Student: The target is a DUF4783 domain-containing protein from Marinilabiliaceae, possibly just one domain of it: MIFLLTPWWLLSQGVRQAPLPPQVVEAVRKGDVTRLTPYLNDKIELVLPGESGIFSKEQAHFILKNFFADNKVSSFQVLHYGTRQSATFAIGEYKCINEHYRIYFLVKTGKENRPLIHQIRIEKQE

The starting binder is this nanobody: QVQLQESGGGLVQAGGSLRLSCAASGTTISKMYMGWYRQAPGKERELVAGISNRGRTVYADSVKSRFTISRDNAKNTVYLQMNSLKPEDTAVYYCAAFYARLYSDEYWGQGTQVTVSS

Where do they meet?

Tutor: On the target's helical stretch from E58 to D70 and the strand residues beside it, including E51 and F55. Numbering runs sequentially along each chain, without an antibody scheme. The binder's Y33, L47, V58 and F98 gather around target F62, with polar contacts on either side. Every structure and outcome here is computed, and none has been checked by experiment.

Student: Does Y33F+E106P improve the binder's recognition of the target?

Tutor: No, predicted recognition is far worse, and no reliable pose emerges. Originally, Y33 in CDR1 hydrogen-bonds to target E51 and lies against F62 and I63, while E106 in CDR3 hydrogen-bonds to target S56. Phenylalanine lacks the hydroxyl and proline constrains the backbone, so either could be responsible.

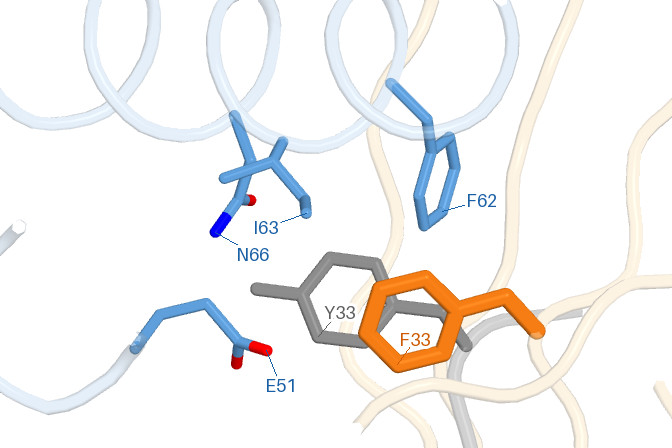
Y33F near target E51, F62, I63 and N66, with the old side chain gray, the new one orange and target residues blue. Only one of the repeated predictions is pictured each time, with dashes for its possible hydrogen bonds; only those that persist from model to model count as bonds in the text.

Student: With E106T alone, would the binder hold on more firmly?

Tutor: Yes, more firmly in the model, so this becomes the current lead. Glutamate puts a negative charge near target E58, whereas neutral threonine hydrogen-bonds to target Q59. Relief of that repulsion probably outweighs losing the bonds to target S56 and, from binder Y37, to the E58 backbone.

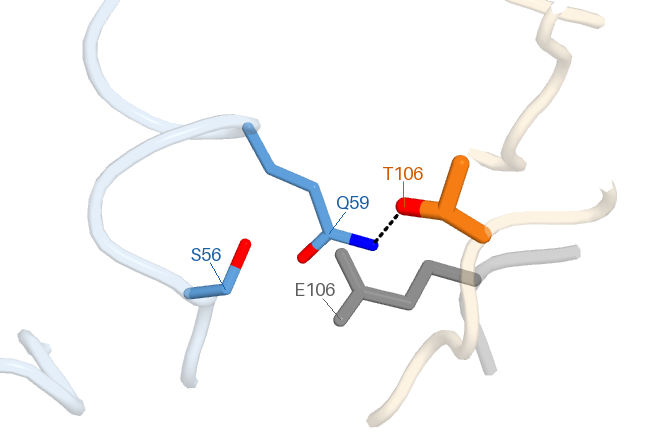
E106T with target S56 and Q59.

Student: Is R56M expected to increase affinity?

Tutor: No, little change is expected, and the lead stays. R56 in CDR2 forms a salt bridge with target D70 and rests on N66 and A69. Methionine still touches A69 and D70 without a charge, suggesting that the salt bridge adds little overall.

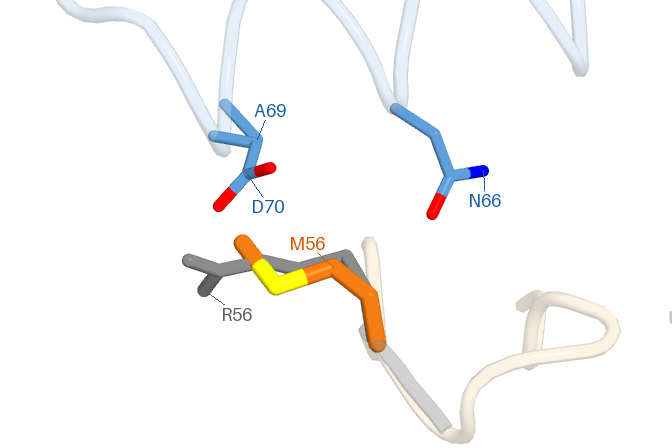
R56M with target N66, A69 and D70.

Student: Does V58F+R101L make it stick better?

Tutor: No, predicted binding is worse. In CDR2, phenylalanine meets the same target residues as valine, F62, K65 and N66, so its bulk finds no new partner. CDR3 position 101 only grazes the target either way. Binder K64 also ends up near target K72, a possible repulsion, but neither mutation can be singled out.

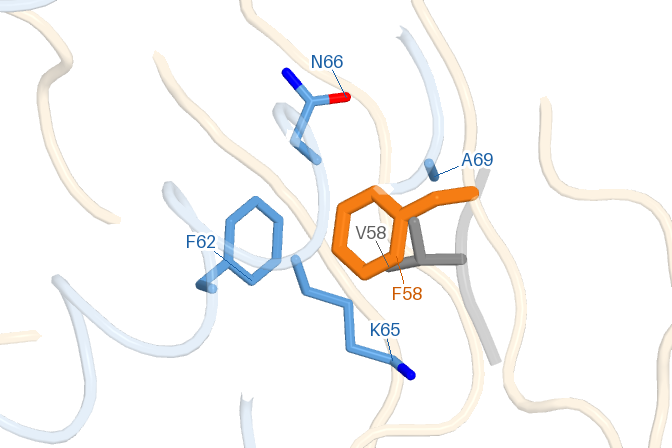
V58F with target F62, K65, N66 and A69.

Student: Does S52T favor binding or disfavor it?

Tutor: The prediction disfavors it. The binder's S52, in CDR2, just brushes target N66, while threonine presses on F62. Some polar contacts appear elsewhere, but binder Y33 loses target I63 and binder R45 loses its salt bridge to E58. The extra methyl may nudge the interface out of place.

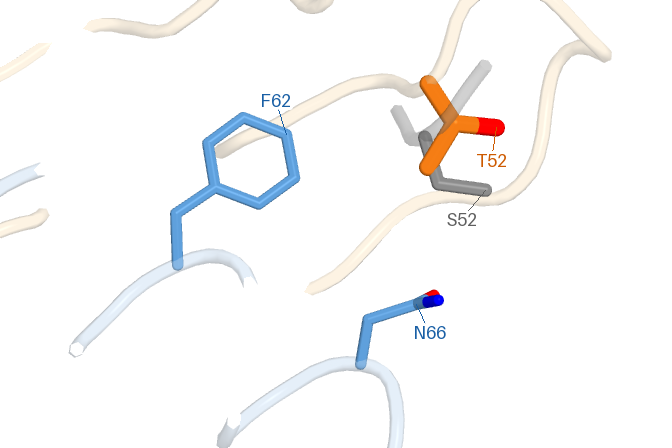
S52T with target F62 and N66.

Student: Would R54A+Y103I beat the current lead?

Tutor: Probably not; it is predicted to fall short. The binder's R54, in CDR2, skims target P49, G50 and E51, and alanine makes no lasting contact. In CDR3, Y103 lies against target I54, which isoleucine hardly reaches. Both trim contact with the target, and either could matter.

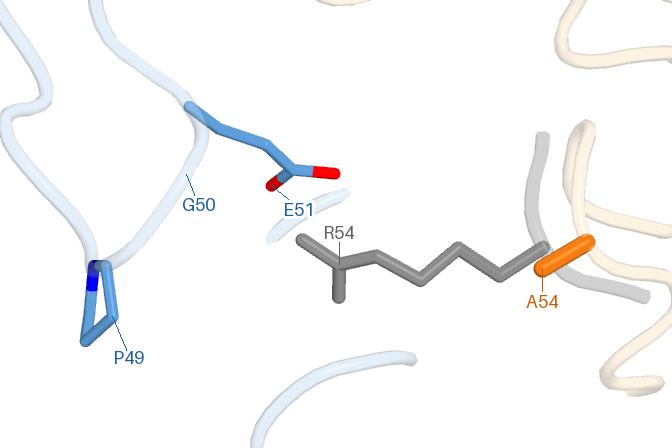
R54A with target P49, G50 and E51.

Student: Does S52Y+D105L give better recognition?

Tutor: No, modelled recognition is much worse. Tyrosine at binder position 52 adds a hydrogen bond to target E51 and contact with F62 and N66, yet binder R45 again loses its salt bridge. CDR3 position 105 stays marginal to target Q59. Crowding at 52 would fit the threonine result, though losing the aspartate may contribute.

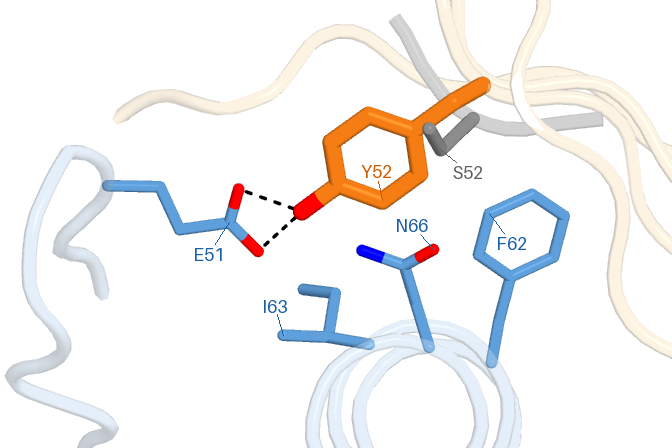
S52Y with target E51, F62, I63 and N66.

Student: Would R54I give a firmer hold?

Tutor: No, a far weaker one is predicted. Isoleucine loses arginine's light touch on target P49, G50 and E51, which hardly explains so large a drop. Perhaps the positive charge suits nearby E51, or a branched side chain distorts CDR2.

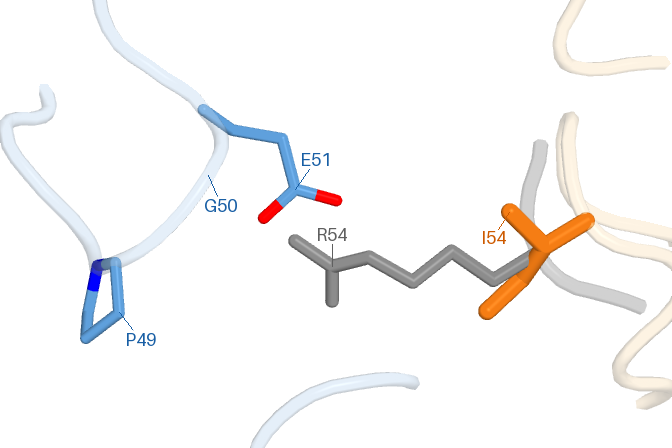
R54I with target P49, G50 and E51.

Student: Should we expect higher affinity from G35L+L102M?

Tutor: No, a large decrease is expected. Leucine at CDR1 position 35 pushes against target F62, which glycine scarcely touches. In CDR3, L102 pairs its backbone with target S52 and I54, and with methionine those hydrogen bonds vanish. Binder W108 also leaves target E58. Added bulk beside F62 may displace the binder, but the two effects are entangled.

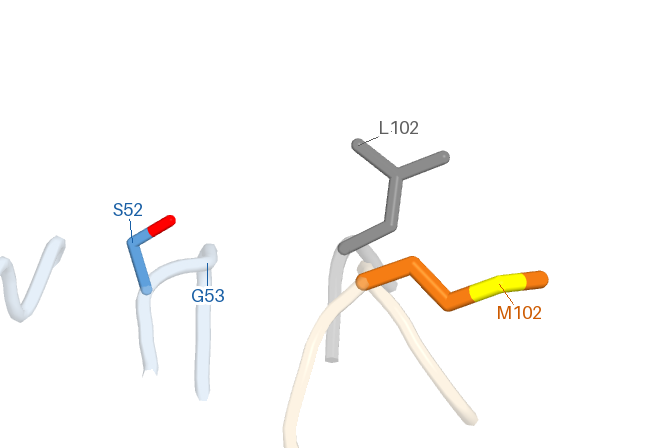
L102M with target S52 and G53.

Student: Does A100L improve sticking?

Tutor: No, predicted binding stays roughly where it is, so the lead is unchanged. Alanine in CDR3 touches target E51, and leucine also reaches F55 and I63. However, binder Y33 loses its hydrogen bond to E51, which may cancel the hydrophobic gain.

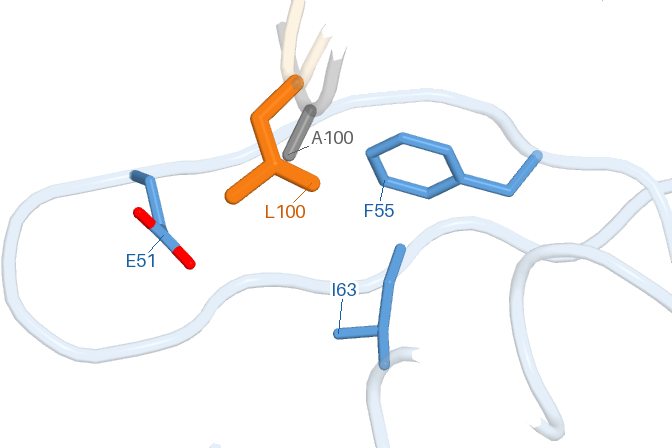
A100L with target E51, F55 and I63.

Student: Is R56S+L102Y favorable or unfavorable for binding?

Tutor: Favorable, by prediction, and both join E106T in the current lead. Serine at binder position 56 replaces the salt bridge to target D70 with a hydrogen bond, a compact way to meet a carboxylate. Y102 keeps the backbone bond to target S52, though not to I54. These contacts don't clearly explain the gain or show which mutation supplies it.

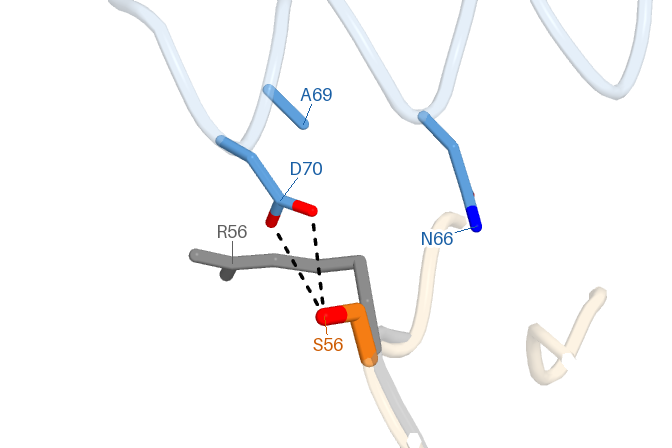
R56S with target N66, A69 and D70.

Student: If G35S+S52I were built, would it outdo the current lead?

Tutor: Probably not; the model puts it behind. Both larger side chains now bear on target F62, and isoleucine also on N66. Hydrogen bonds to target K65 and N66 appear, but binder Y37 loses E58, A100 loses E51 and Y102 loses its backbone bond. Filling this space again seems to cost contacts elsewhere.

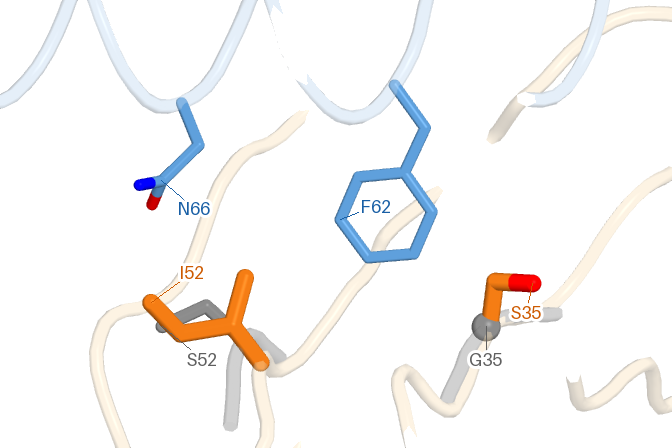
S52I and G35S with target F62 and N66.

Student: Does Y33I+S104T improve recognition?

Tutor: No, it is predicted to be far poorer, with no trustworthy placement of the binder. In the lead, Y33 hydrogen-bonds to target E51 and covers F62, I63 and N66, while S104 in CDR3 bonds through its backbone to Q59. Isoleucine offers neither ring nor hydroxyl, making it a likely cause, though threonine may share the blame.

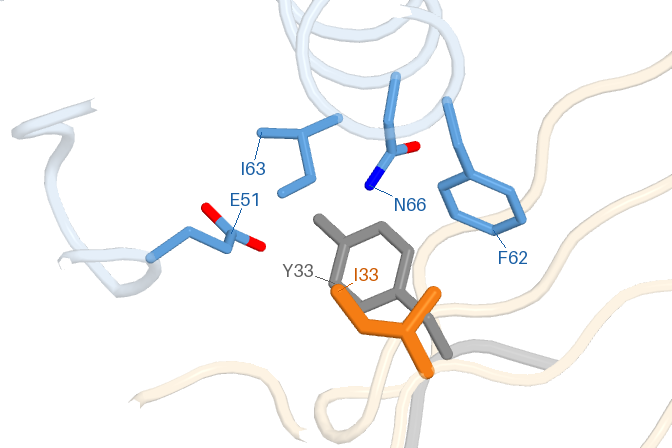
Y33I with target E51, F62, I63 and N66.

Student: Would the binder grip more tightly with Y33S+D105E?

Tutor: No, much less tightly in the model. Serine retains only the contact with target F62, its hydroxyl apparently too short to reach E51. Position 105 still just skirts Q59. Binder S56 and Y102 also lose their hydrogen bonds. The missing ring is the likelier explanation, but it isn't isolated.

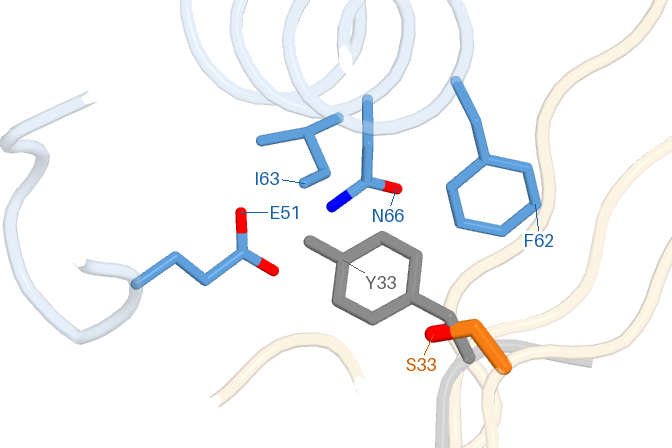
Y33S with target E51, F62, I63 and N66.

Student: Is M34V+A100V expected to raise affinity?

Tutor: Yes, an increase is expected, and both enter the current lead. CDR1 position 34 remains peripheral to target F62. V100 adds contact with target F55 while binder Y33 keeps its bond to E51, unlike with leucine. Binder Y102 trades its backbone bond for a hydrogen bond to target E45 and contact with I54. Valine may be a good size for position 100, though M34V could help indirectly.

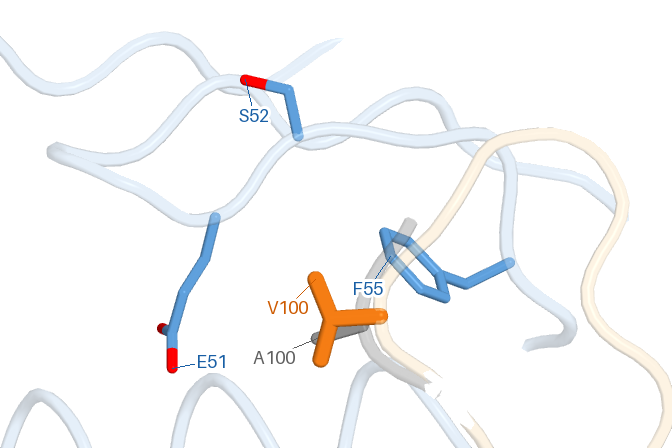
A100V with target E51, S52 and F55.

Student: Does Y33A+S104R make the binder stick better?

Tutor: No, predicted binding is far worse, and the model cannot settle on a pose. Alanine removes the ring that spans target E51, F62, I63 and N66. Arginine adds bulk where S104's backbone meets target Q59, so both changes could disrupt the fit.

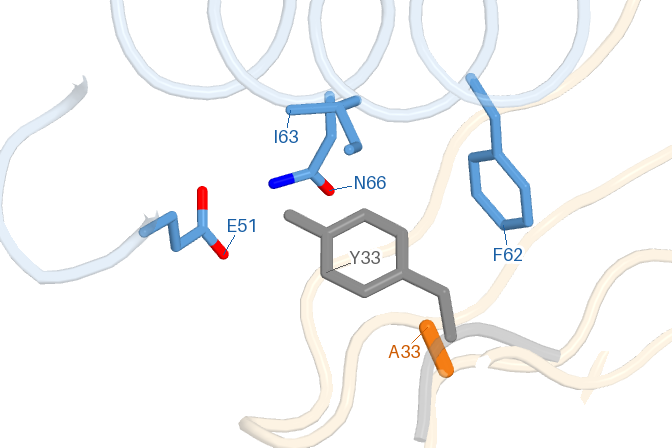
Y33A with target E51, F62, I63 and N66, the variant laid onto the earlier design's pose.

Student: Does V34S+Y102H favor binding or disfavor it?

Tutor: Neither, the prediction suggests, so the lead stands. Position 34 still has little contact with target F62. Histidine loses tyrosine's bond to target E45 and only brushes S52, G53 and I54, while binder S104 gains contact with F55. Either that compensates or the E45 bond contributes little.

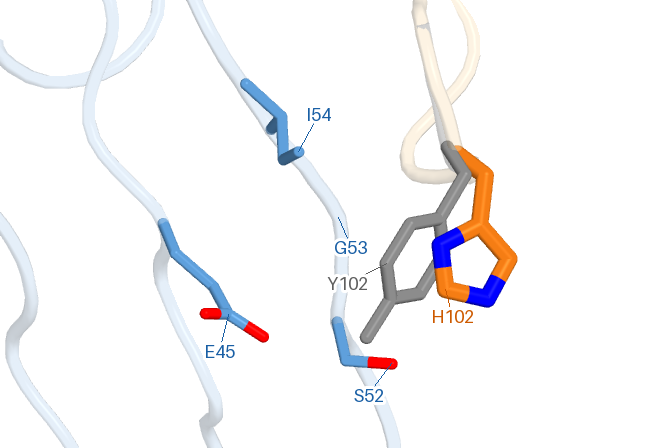
Y102H with target E45, S52, G53 and I54.

Student: Which design is best overall?

Tutor: The one carrying M34V+R56S+A100V+L102Y+E106T. Its predicted binding is far better than the starting design's, and its interface is modelled with confidence. Its sequence is: QVQLQESGGGLVQAGGSLRLSCAASGTTISKMYVGWYRQAPGKERELVAGISNRGSTVYADSVKSRFTISRDNAKNTVYLQMNSLKPEDTAVYYCAAFYVRYYSDTYWGQGTQVTVSS

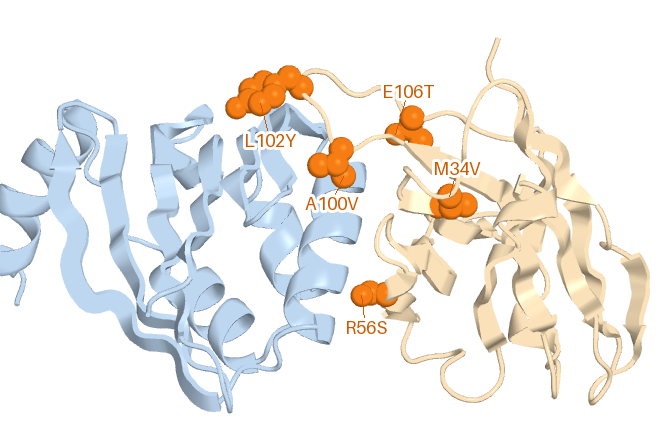
The whole final complex, target pale blue and binder pale orange, with side chains that differ from the start as orange spheres.

Student: So what does this target want from a binder?

Tutor: The predictions favor a hydrophobic cluster around target F62, formed by binder Y33, L47, V58 and F98. Tyrosine suits position 33 because it also hydrogen-bonds to target E51. Every variant replacing it fares far worse, although each carries a second mutation.

Around that core, they favor neutral threonine at 106 bonding to target Q59. The best design also has a modest hydrophobic side chain at 100 against F55, tyrosines at 102 and 103 along the target strand, and serine at 56 meeting D70, where a positive charge seems unnecessary. Framework Y37, R45 and W108 surround target E58.

The predictions argue for keeping binder R54, and against placing a negative charge near target E58 or enlarging binder S52. More tentatively, they discourage enlarging G35 or V58, since extra bulk beside target F62 tends to come with lost contacts elsewhere.